The target is an MPN domain-containing protein from Bacteria.

Target sequence: MADLNVEQAHILLMNQNFRLIKHVKLSEGGITDTSVDVRVMMKEAVTAGATIMALAHNHPSGSPAPSRADDELTRKVKQACDIMRIFFMDHVIVTDGSFYSYHDKGKL

Starting binder, a minibinder of 80 residues: DDEDDAVWEKVLREIRKNFRRLLYRLVKENAASSDDEDDDDIEERVDRLLPKSMASLGSRRPEYLEYLRRNGYLRELRDQ

Structure prediction before any mutation:
Amino acid sequence: MADLNVEQAHILLMNQNFRLIKHVKLSEGGITDTSVDVRVMMKEAVTAGATIMALAHNHPSGSPAPSRADDELTRKVKQACDIMRIFFMDHVIVTDGSFYSYHDKGKL
Amino acid sequence: DDEDDAVWEKVLREIRKNFRRLLYRLVKENAASSDDEDDDDIEERVDRLLPKSMASLGSRRPEYLEYLRRNGYLRELRDQ
């Protein structure tokens, strides 16, 4: 059986003390999976009573560089969080040996 | 100011715990298709990534404190 590396997207939902309320696995198809959309993310955040959201996913390919889909989702969720008064902390992309932070790169 | 420092130190402690858990999960899942990885290898990779993640987040102190102030959370946290 061939091994399958799968992109997975997650959010952490936290209160104002950064205590974890809920860790949600959004997809096993990465950011382009149809189940990953801002409505689902905001539904989870509002239902949990979160004031902080962090978004993370992995790139099995080994490249931490964000895609256009990554950028588009990040922009949309940041805007939604701003409207809802949720602090969007960061979007990070993790690989085997590296990571990319949207905040660190000035793209938030 | 000393109250803001205390709030921020609580925040950093929680962030580190949450990010370590997240990084472990992502690194483990990225490696899951290879049976060559064990938990010690995954922990070592997380240990290399966590300081970088925390360094990036440290610069968010002014933004986060302002967010707390604007939304009325700062007094609540200082009183805890």

The complexes described here, and every judgment of better or worse binding, were computed by a structure prediction model; nothing was measured in the lab.

## Step 1: V11->Q

V11 sat early in the binder's helix 1, where its nonpolar side chain rested against the target's F18. The substitution kept a side chain of moderate size but made it polar. By the model, the glutamine version was far less likely to bind, so the parent stayed as it was. The binder no longer had a reliable predicted placement on the target, which left no new contacts to read. A likely reason is that a polar amide is a poor partner for the aromatic ring of F18.

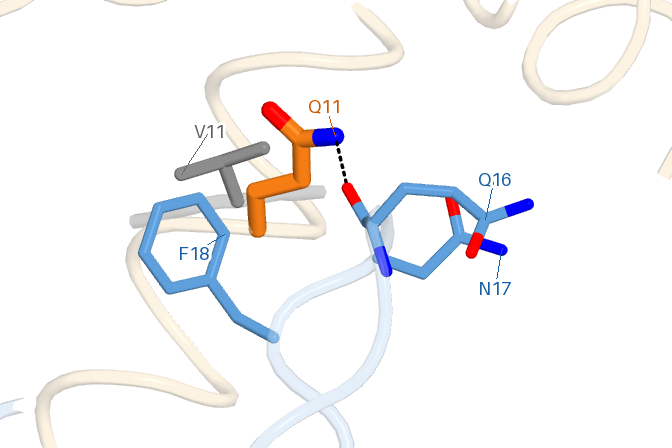
Close-up of V11->Q, with the old side chain in gray, the new one in orange and the target's Q16, N17 and F18 in blue. Throughout, dashed lines are the polar contacts of just the one model drawn; only those that persist from model to model count as bonds in the text.

## Step 2: E14->L

One helical turn further along helix 1, E14 touched the target's N17, F18 and R19 and formed a salt bridge with R19. Leucine is similar in size but carries no charge. Predicted affinity decreased sharply, and E14 was kept. Here too the model gave no dependable position for the binder. The loss probably reflects the missing negative charge opposite R19, which leucine cannot replace.

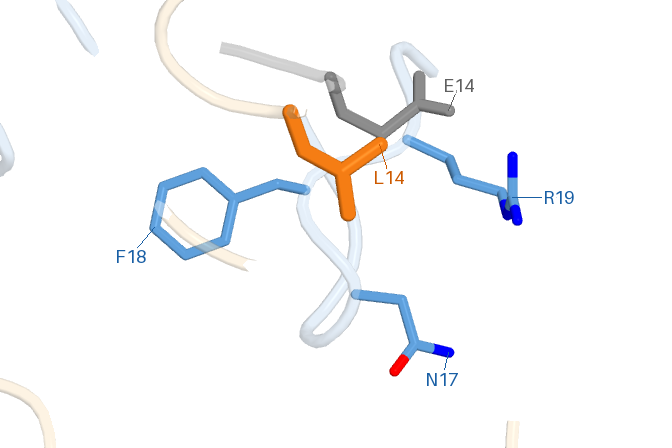
Close-up of E14->L with the target's N17, F18 and R19.

## Step 3: S34->R

S34 lay in the loop just after helix 1 and had no lasting contact with the target. Arginine put a long, positively charged side chain there. The model saw essentially no difference in binding, and the parent was retained. R34 did reach the target's N5 and lie against it, but N5 is uncharged, so the new positive charge probably gained little from the contact.

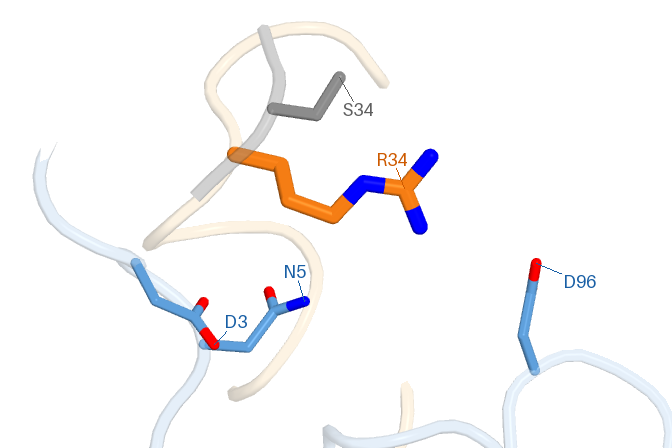
Close-up of S34->R with the target's D3, N5 and D96.

## Step 4: N18->A

N18, in the first half of helix 1, touched the target's M14, and its side chain hydrogen-bonded to the backbone of the target's F18. Alanine cut that side chain back to a single methyl group. The change was expected to hurt binding badly, and N18 stayed in the parent. With no trustworthy arrangement of the two chains, the new contacts are unknown. Alanine cannot make the side-chain hydrogen bond, which may explain much of the loss.

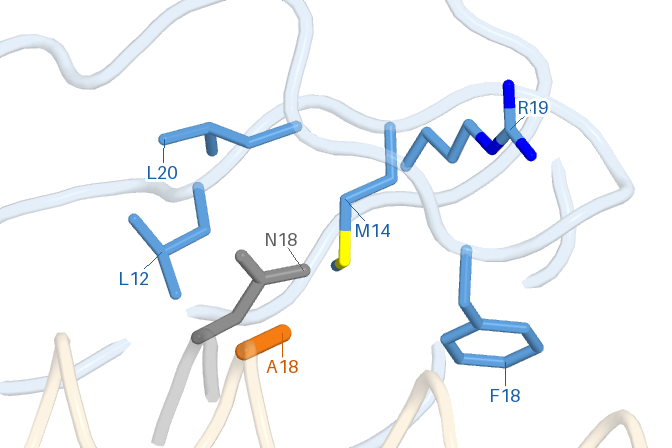
Close-up of N18->A with the target's L12, M14, F18, R19 and L20.

## Step 5: L77->S

L77 was near the end of the binder, in helix 3, where it packed against the target's Q16 and N17. Serine is smaller and polar. The substituted binder was less likely to bind, by the model, and was not carried forward. S77 had no lasting contact with the target, and two neighboring hydrogen bonds disappeared as well: E76 to the target's Q16 and Q80 to its N17. Serine was probably too short to cover this part of the loop, and the end of the binder seems to have lost its hold along with it.

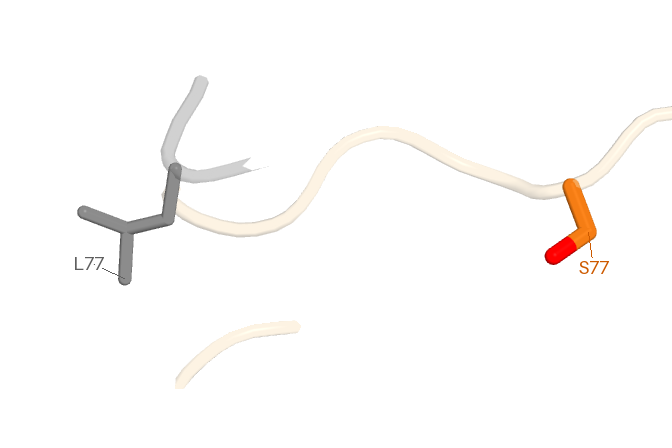
Close-up of L77->S, with the old binder laid onto the new pose and no target residue close enough to be drawn.

## Step 6: L26->K

L26, in the second half of helix 1, packed against the target's H10 and V94. Lysine is long enough to span a similar distance but ends in a positive charge. Predicted affinity fell steeply, and the parent kept its leucine. No believable docked structure was recovered, so the lysine's surroundings can't be described. Burying a charge beside a nonpolar residue such as V94 is costly, and that is the likeliest explanation.

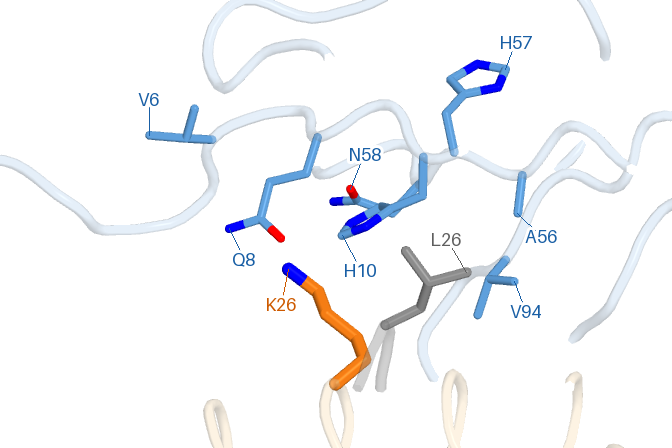
Close-up of L26->K with the target's V6, Q8, H10, A56, H57, N58 and V94.

## Step 7: S56->Q

S56, in helix 2, hydrogen-bonded to the target's S101 and touched D104. Glutamine kept the polarity but added length. It was expected to hurt binding, and the parent went on with serine. Q56 hydrogen-bonded to D104 and also lay against F99, while the bond to S101 was gone. The contacts don't settle why this was worse; the bulk of the longer side chain may have been a poor fit.

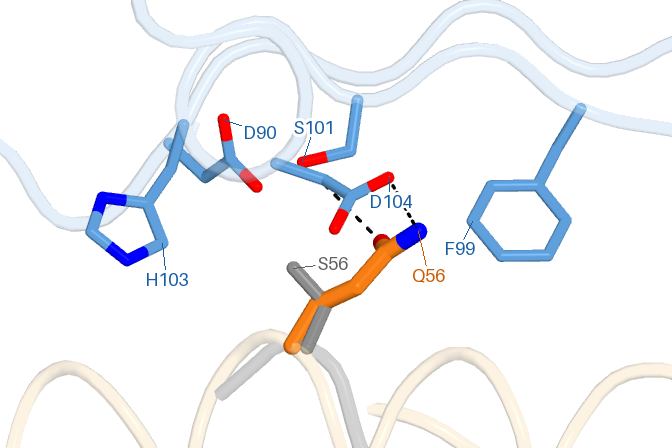
Close-up of S56->Q with the target's D90, F99, S101, H103 and D104.

## Step 8: N18->Y

This step returned to N18, whose side chain met the target's M14 and the backbone of F18. Tyrosine brought a large aromatic ring with a hydroxyl at its tip. By the model, binding became far less likely, and asparagine was kept. Once again the predicted complex was too uncertain to show where the new residue went. Tyrosine can still hydrogen-bond, so losing polarity is not a sufficient explanation; its size is the more probable problem.

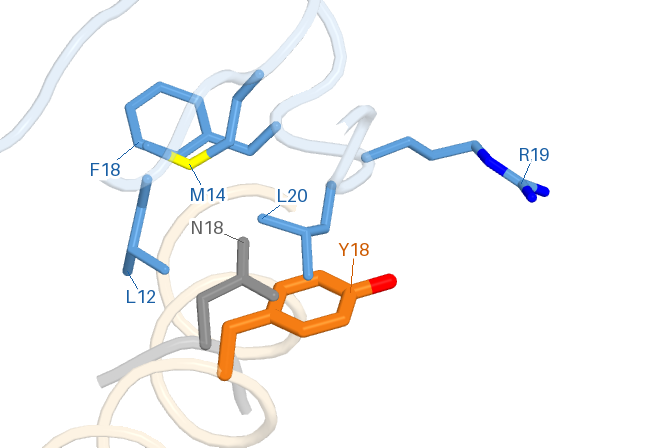
Close-up of N18->Y with the target's L12, M14, F18, R19 and L20.

## Step 9: L22->N

L22, in the middle of helix 1, packed against the target's H10, L12 and A56. Asparagine is shorter and polar. Predicted affinity decreased, and the substitution was dropped. N22 still touched L12 but no longer reached H10 or A56. A polar amide is a weak match for nonpolar neighbors like L12 and A56, which probably accounts for the drop.

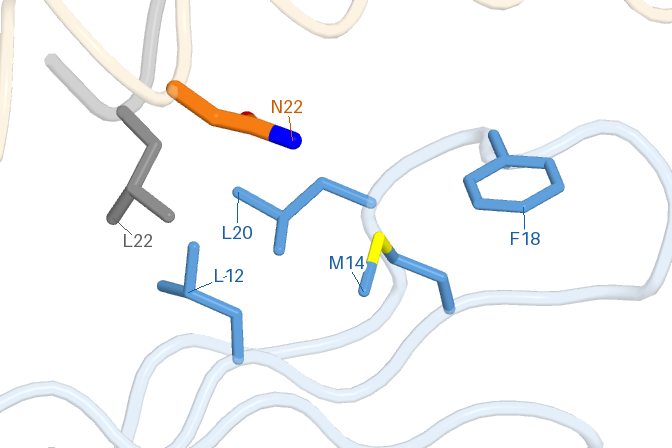
Close-up of L22->N, with the old binder laid onto the new pose and the target's L12, M14, F18 and L20.

## Step 10: E14->I

At E14, the residue paired with the target's R19 and also touching N17 and F18, isoleucine offered another uncharged, nonpolar side chain. The model rated this version far less likely to bind, and the parent held on to its glutamate. It gave no firm placement of the binder either. Leucine had fared just as badly here, which fits the idea that this position needs a negative charge to face R19.

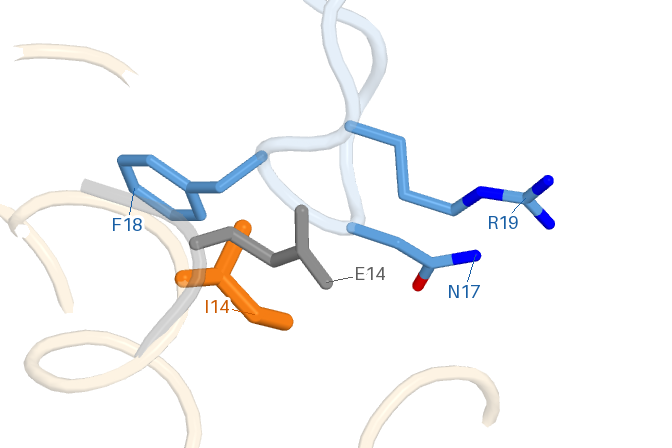
Close-up of E14->I with the target's N17, F18 and R19.

## Step 11: N18->L

Leucine was the third replacement tried for N18, the residue that touched the target's M14 and hydrogen-bonded to the backbone of F18. It is nonpolar and close to asparagine in size. The outcome was expected to be worse than the parent, though not as severely as with alanine or tyrosine, and N18 remained. L18 packed against M14, F18 and L20. Elsewhere, however, E14 lost its contact and salt bridge with the target's R19, and L22 lost H10. The added nonpolar contact may have softened the loss of the hydrogen bond without making up for it.

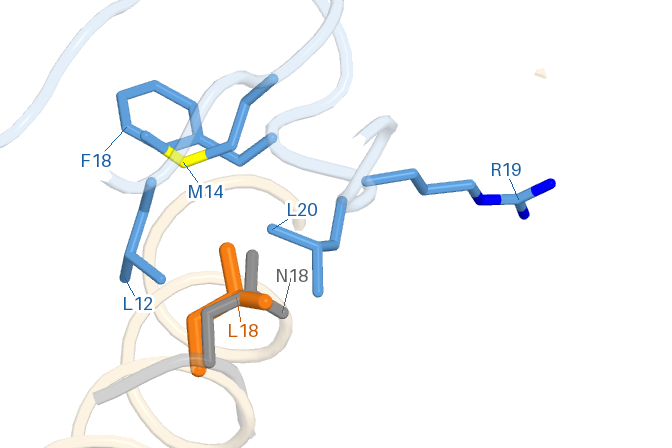
Close-up of N18->L with the target's L12, M14, F18, R19 and L20.

## Step 12: R45->Y

R45, in helix 2, formed a salt bridge with the target's D96. Tyrosine replaced its positive charge with a neutral aromatic ring. This was less likely to bind, by the model, and arginine was kept. Y45 hydrogen-bonded to the backbone of the target's G97 instead. One neutral hydrogen bond was probably a poor exchange for the attraction between opposite charges.

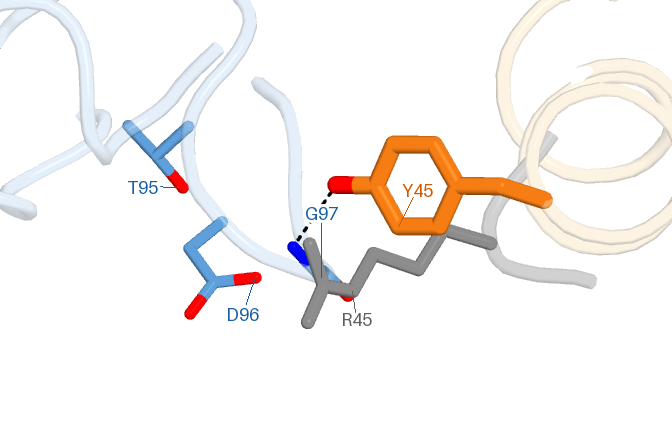
Close-up of R45->Y with the target's T95, D96 and G97.

## Step 13: I15->V

I15, in helix 1, packed against the target's F18 and M89. Valine is also nonpolar and only slightly smaller. Predicted affinity was practically unchanged, so the parent kept isoleucine. V15 touched the same two residues, and this preserved nonpolar contact is the likely reason that so little changed.

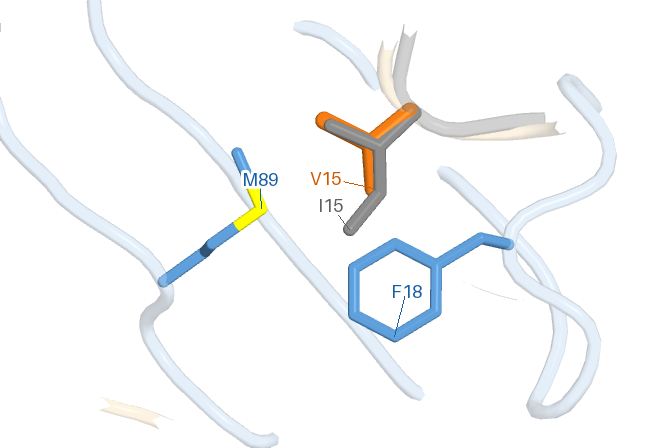
Close-up of I15->V with the target's F18 and M89.

## Step 14: R60->S

R60, in helix 2, packed against the target's F87, M89 and H103, and its side chain hydrogen-bonded to the backbone of F88 and M89. Serine is much shorter and uncharged. The substitution was expected to hurt, and arginine stayed. S60 hydrogen-bonded to H103, and two other binder residues gained hydrogen bonds: R25 to the target's H23 and E63 to its H103. These evidently did not compensate, probably because serine is too small to replace so many contacts.

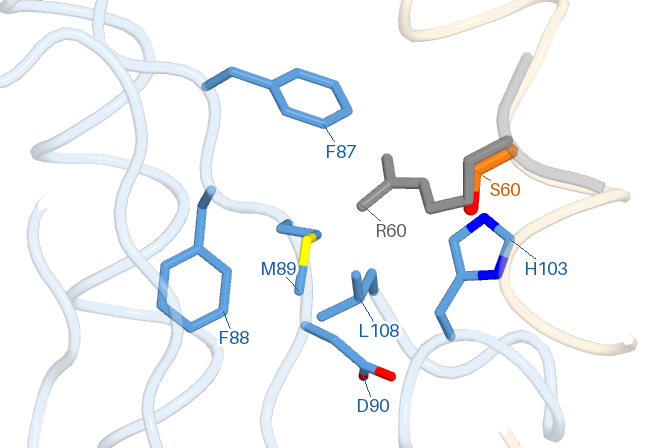
Close-up of R60->S with the target's F87, F88, M89, D90, H103 and L108.

## Step 15: S53->V

S53, in helix 2, made only marginal contact with the target's F99. Valine offered a somewhat larger, nonpolar side chain. Predicted affinity increased greatly, and the parent from here on carried V53. The new residue packed firmly against F99, while F19 gained contact with the target's A54 and S56 gained a hydrogen bond to its D104. Nonpolar valine probably suits the aromatic F99 better than polar serine does.

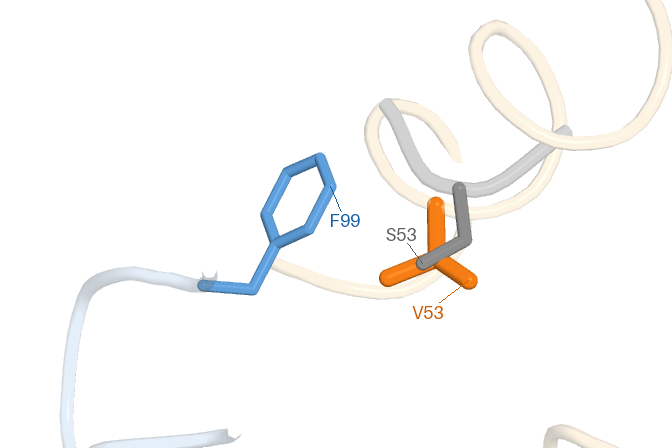
Close-up of S53->V with the target's F99.

## Step 16: K52->L

K52, beside the new V53 in helix 2, also packed against the target's F99. Leucine removed its positive charge. The model predicted no real change, and lysine was kept. L52 only grazed F99, but R60 shifted its partners: it gained salt bridges with the target's D90 and D104 and a hydrogen bond to S101, while losing F87 and the backbone of F88. S56 lost its bond to S101. These gains and losses may roughly have cancelled.

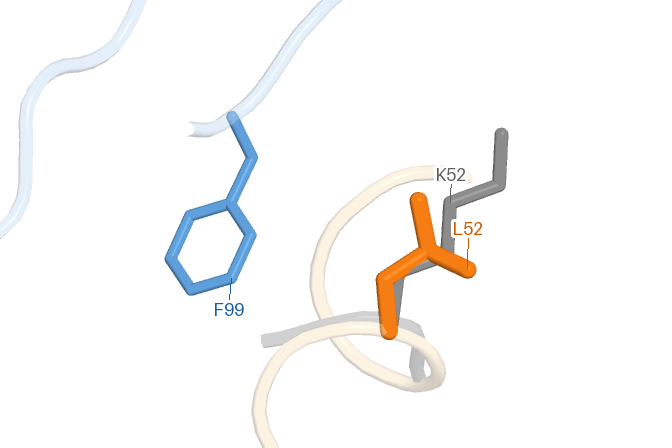
Close-up of K52->L with the target's F99.

## Step 17: S33->A

S33, at the end of helix 1, hydrogen-bonded to the target's N5. Alanine could not make that bond. The two versions were about equally likely to bind, by the model, and the parent kept serine. A33 rested against the target's V6 instead. The lost hydrogen bond seems to have contributed little, perhaps because the small nonpolar contact offset it.

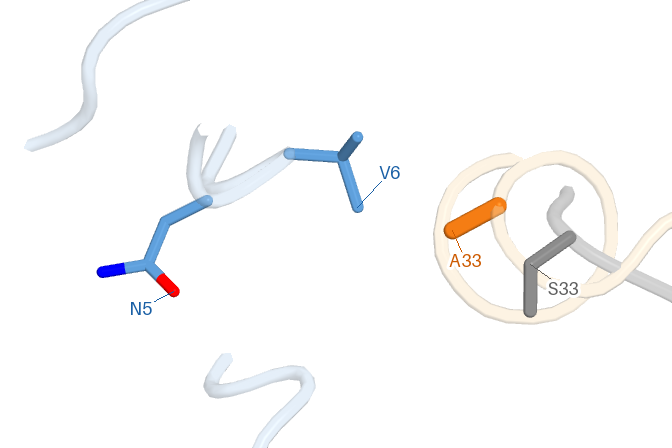
Close-up of S33->A with the target's N5 and V6.

## Step 18: E76->L

E76, in helix 3, hydrogen-bonded to the target's Q16. Leucine is nonpolar and could not. It was expected to hurt binding, and glutamate stayed in the parent. L76 still packed against Q16, but E29 lost a hydrogen bond to the target's H10 and E63 lost contact with F87. Exchanging a polar partner for a nonpolar one beside the polar Q16 is a plausible cause, though the distant losses may have contributed.

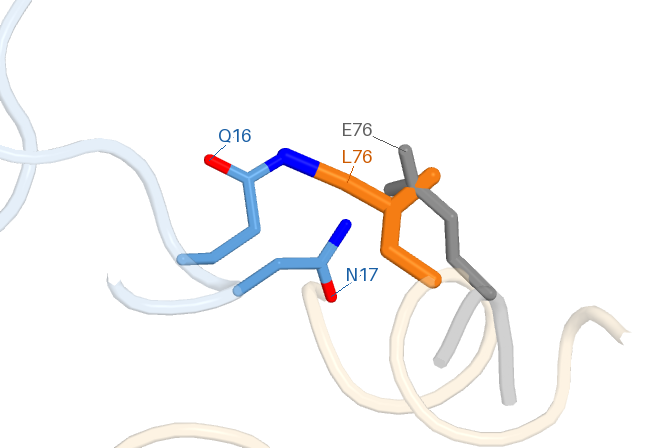
Close-up of E76->L with the target's Q16 and N17.

## Step 19: R25->V

R25, in the second half of helix 1, packed against the target's H23. Valine is shorter, nonpolar and uncharged. The substitution was expected to help, and V25 joined V53 in the parent. V25 still packed against H23. Elsewhere, L49 gained the target's G97, and R60 gained a salt bridge with D90 and a hydrogen bond to S101, while F19 lost A54, S56 lost S101 and L57 lost M89. Valine may simply suit the ring of H23 better, but with so many shifts the contacts don't prove it.

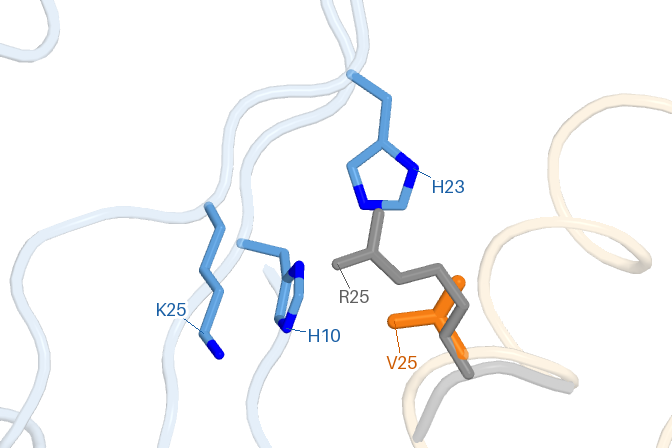
Close-up of R25->V with the target's H10, H23 and K25.

## The final design

The best design of the run carried two substitutions, S53->V and R25->V, and was predicted to be far more likely to bind than the starting binder.

Final binder sequence: DDEDDAVWEKVLREIRKNFRRLLYVLVKENAASSDDEDDDDIEERVDRLLPKVMASLGSRRPEYLEYLRRNGYLRELRDQ

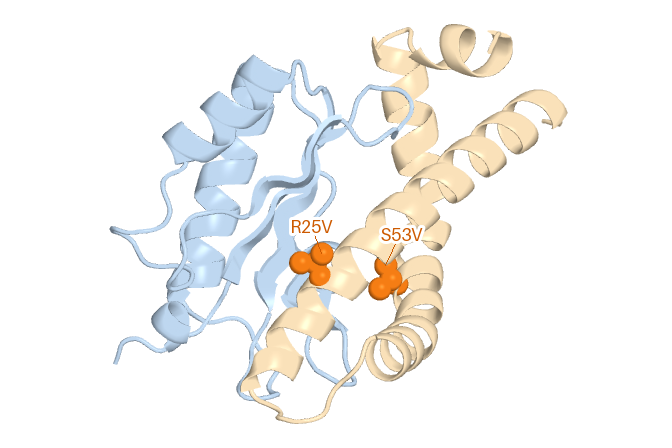
The whole final complex, with the target in pale blue, the binder in pale orange and the side chains that differ from the start as orange spheres.

## What this target wants from a binder

The predictions favor a helix 1 with a nonpolar face. V11 and I15 meet the target's F18, L22 meets L12 and A56, and L26 meets H10, H57 and V94. Polar or charged replacements at 11, 22 and 26 were predicted to hurt, while valine served as well as isoleucine at 15. Within that face, two polar residues appear essential: E14, whose negative charge faces R19, and N18, for which alanine, tyrosine and leucine all fell short.

Helix 2 needs a nonpolar side chain at 53 against F99, a positive charge at 45 for D96, and a long arginine at 60, near M89, D90, S101, H103 and D104. Serine at 56 was preferred to the longer glutamine. In helix 3, a glutamate at 76 and a leucine at 77 hold the loop at Q16 and N17.

Positions 33, 34 and 52 tolerated the one change tried at each, so they offer room for other needs. Valine at 25 looks favorable beside H23, though the reason is less certain. What to avoid is polarity against the nonpolar patches, and the loss of charges that face R19 or D96. Most positions were tested with a single replacement, so these are leanings of the model, not rules.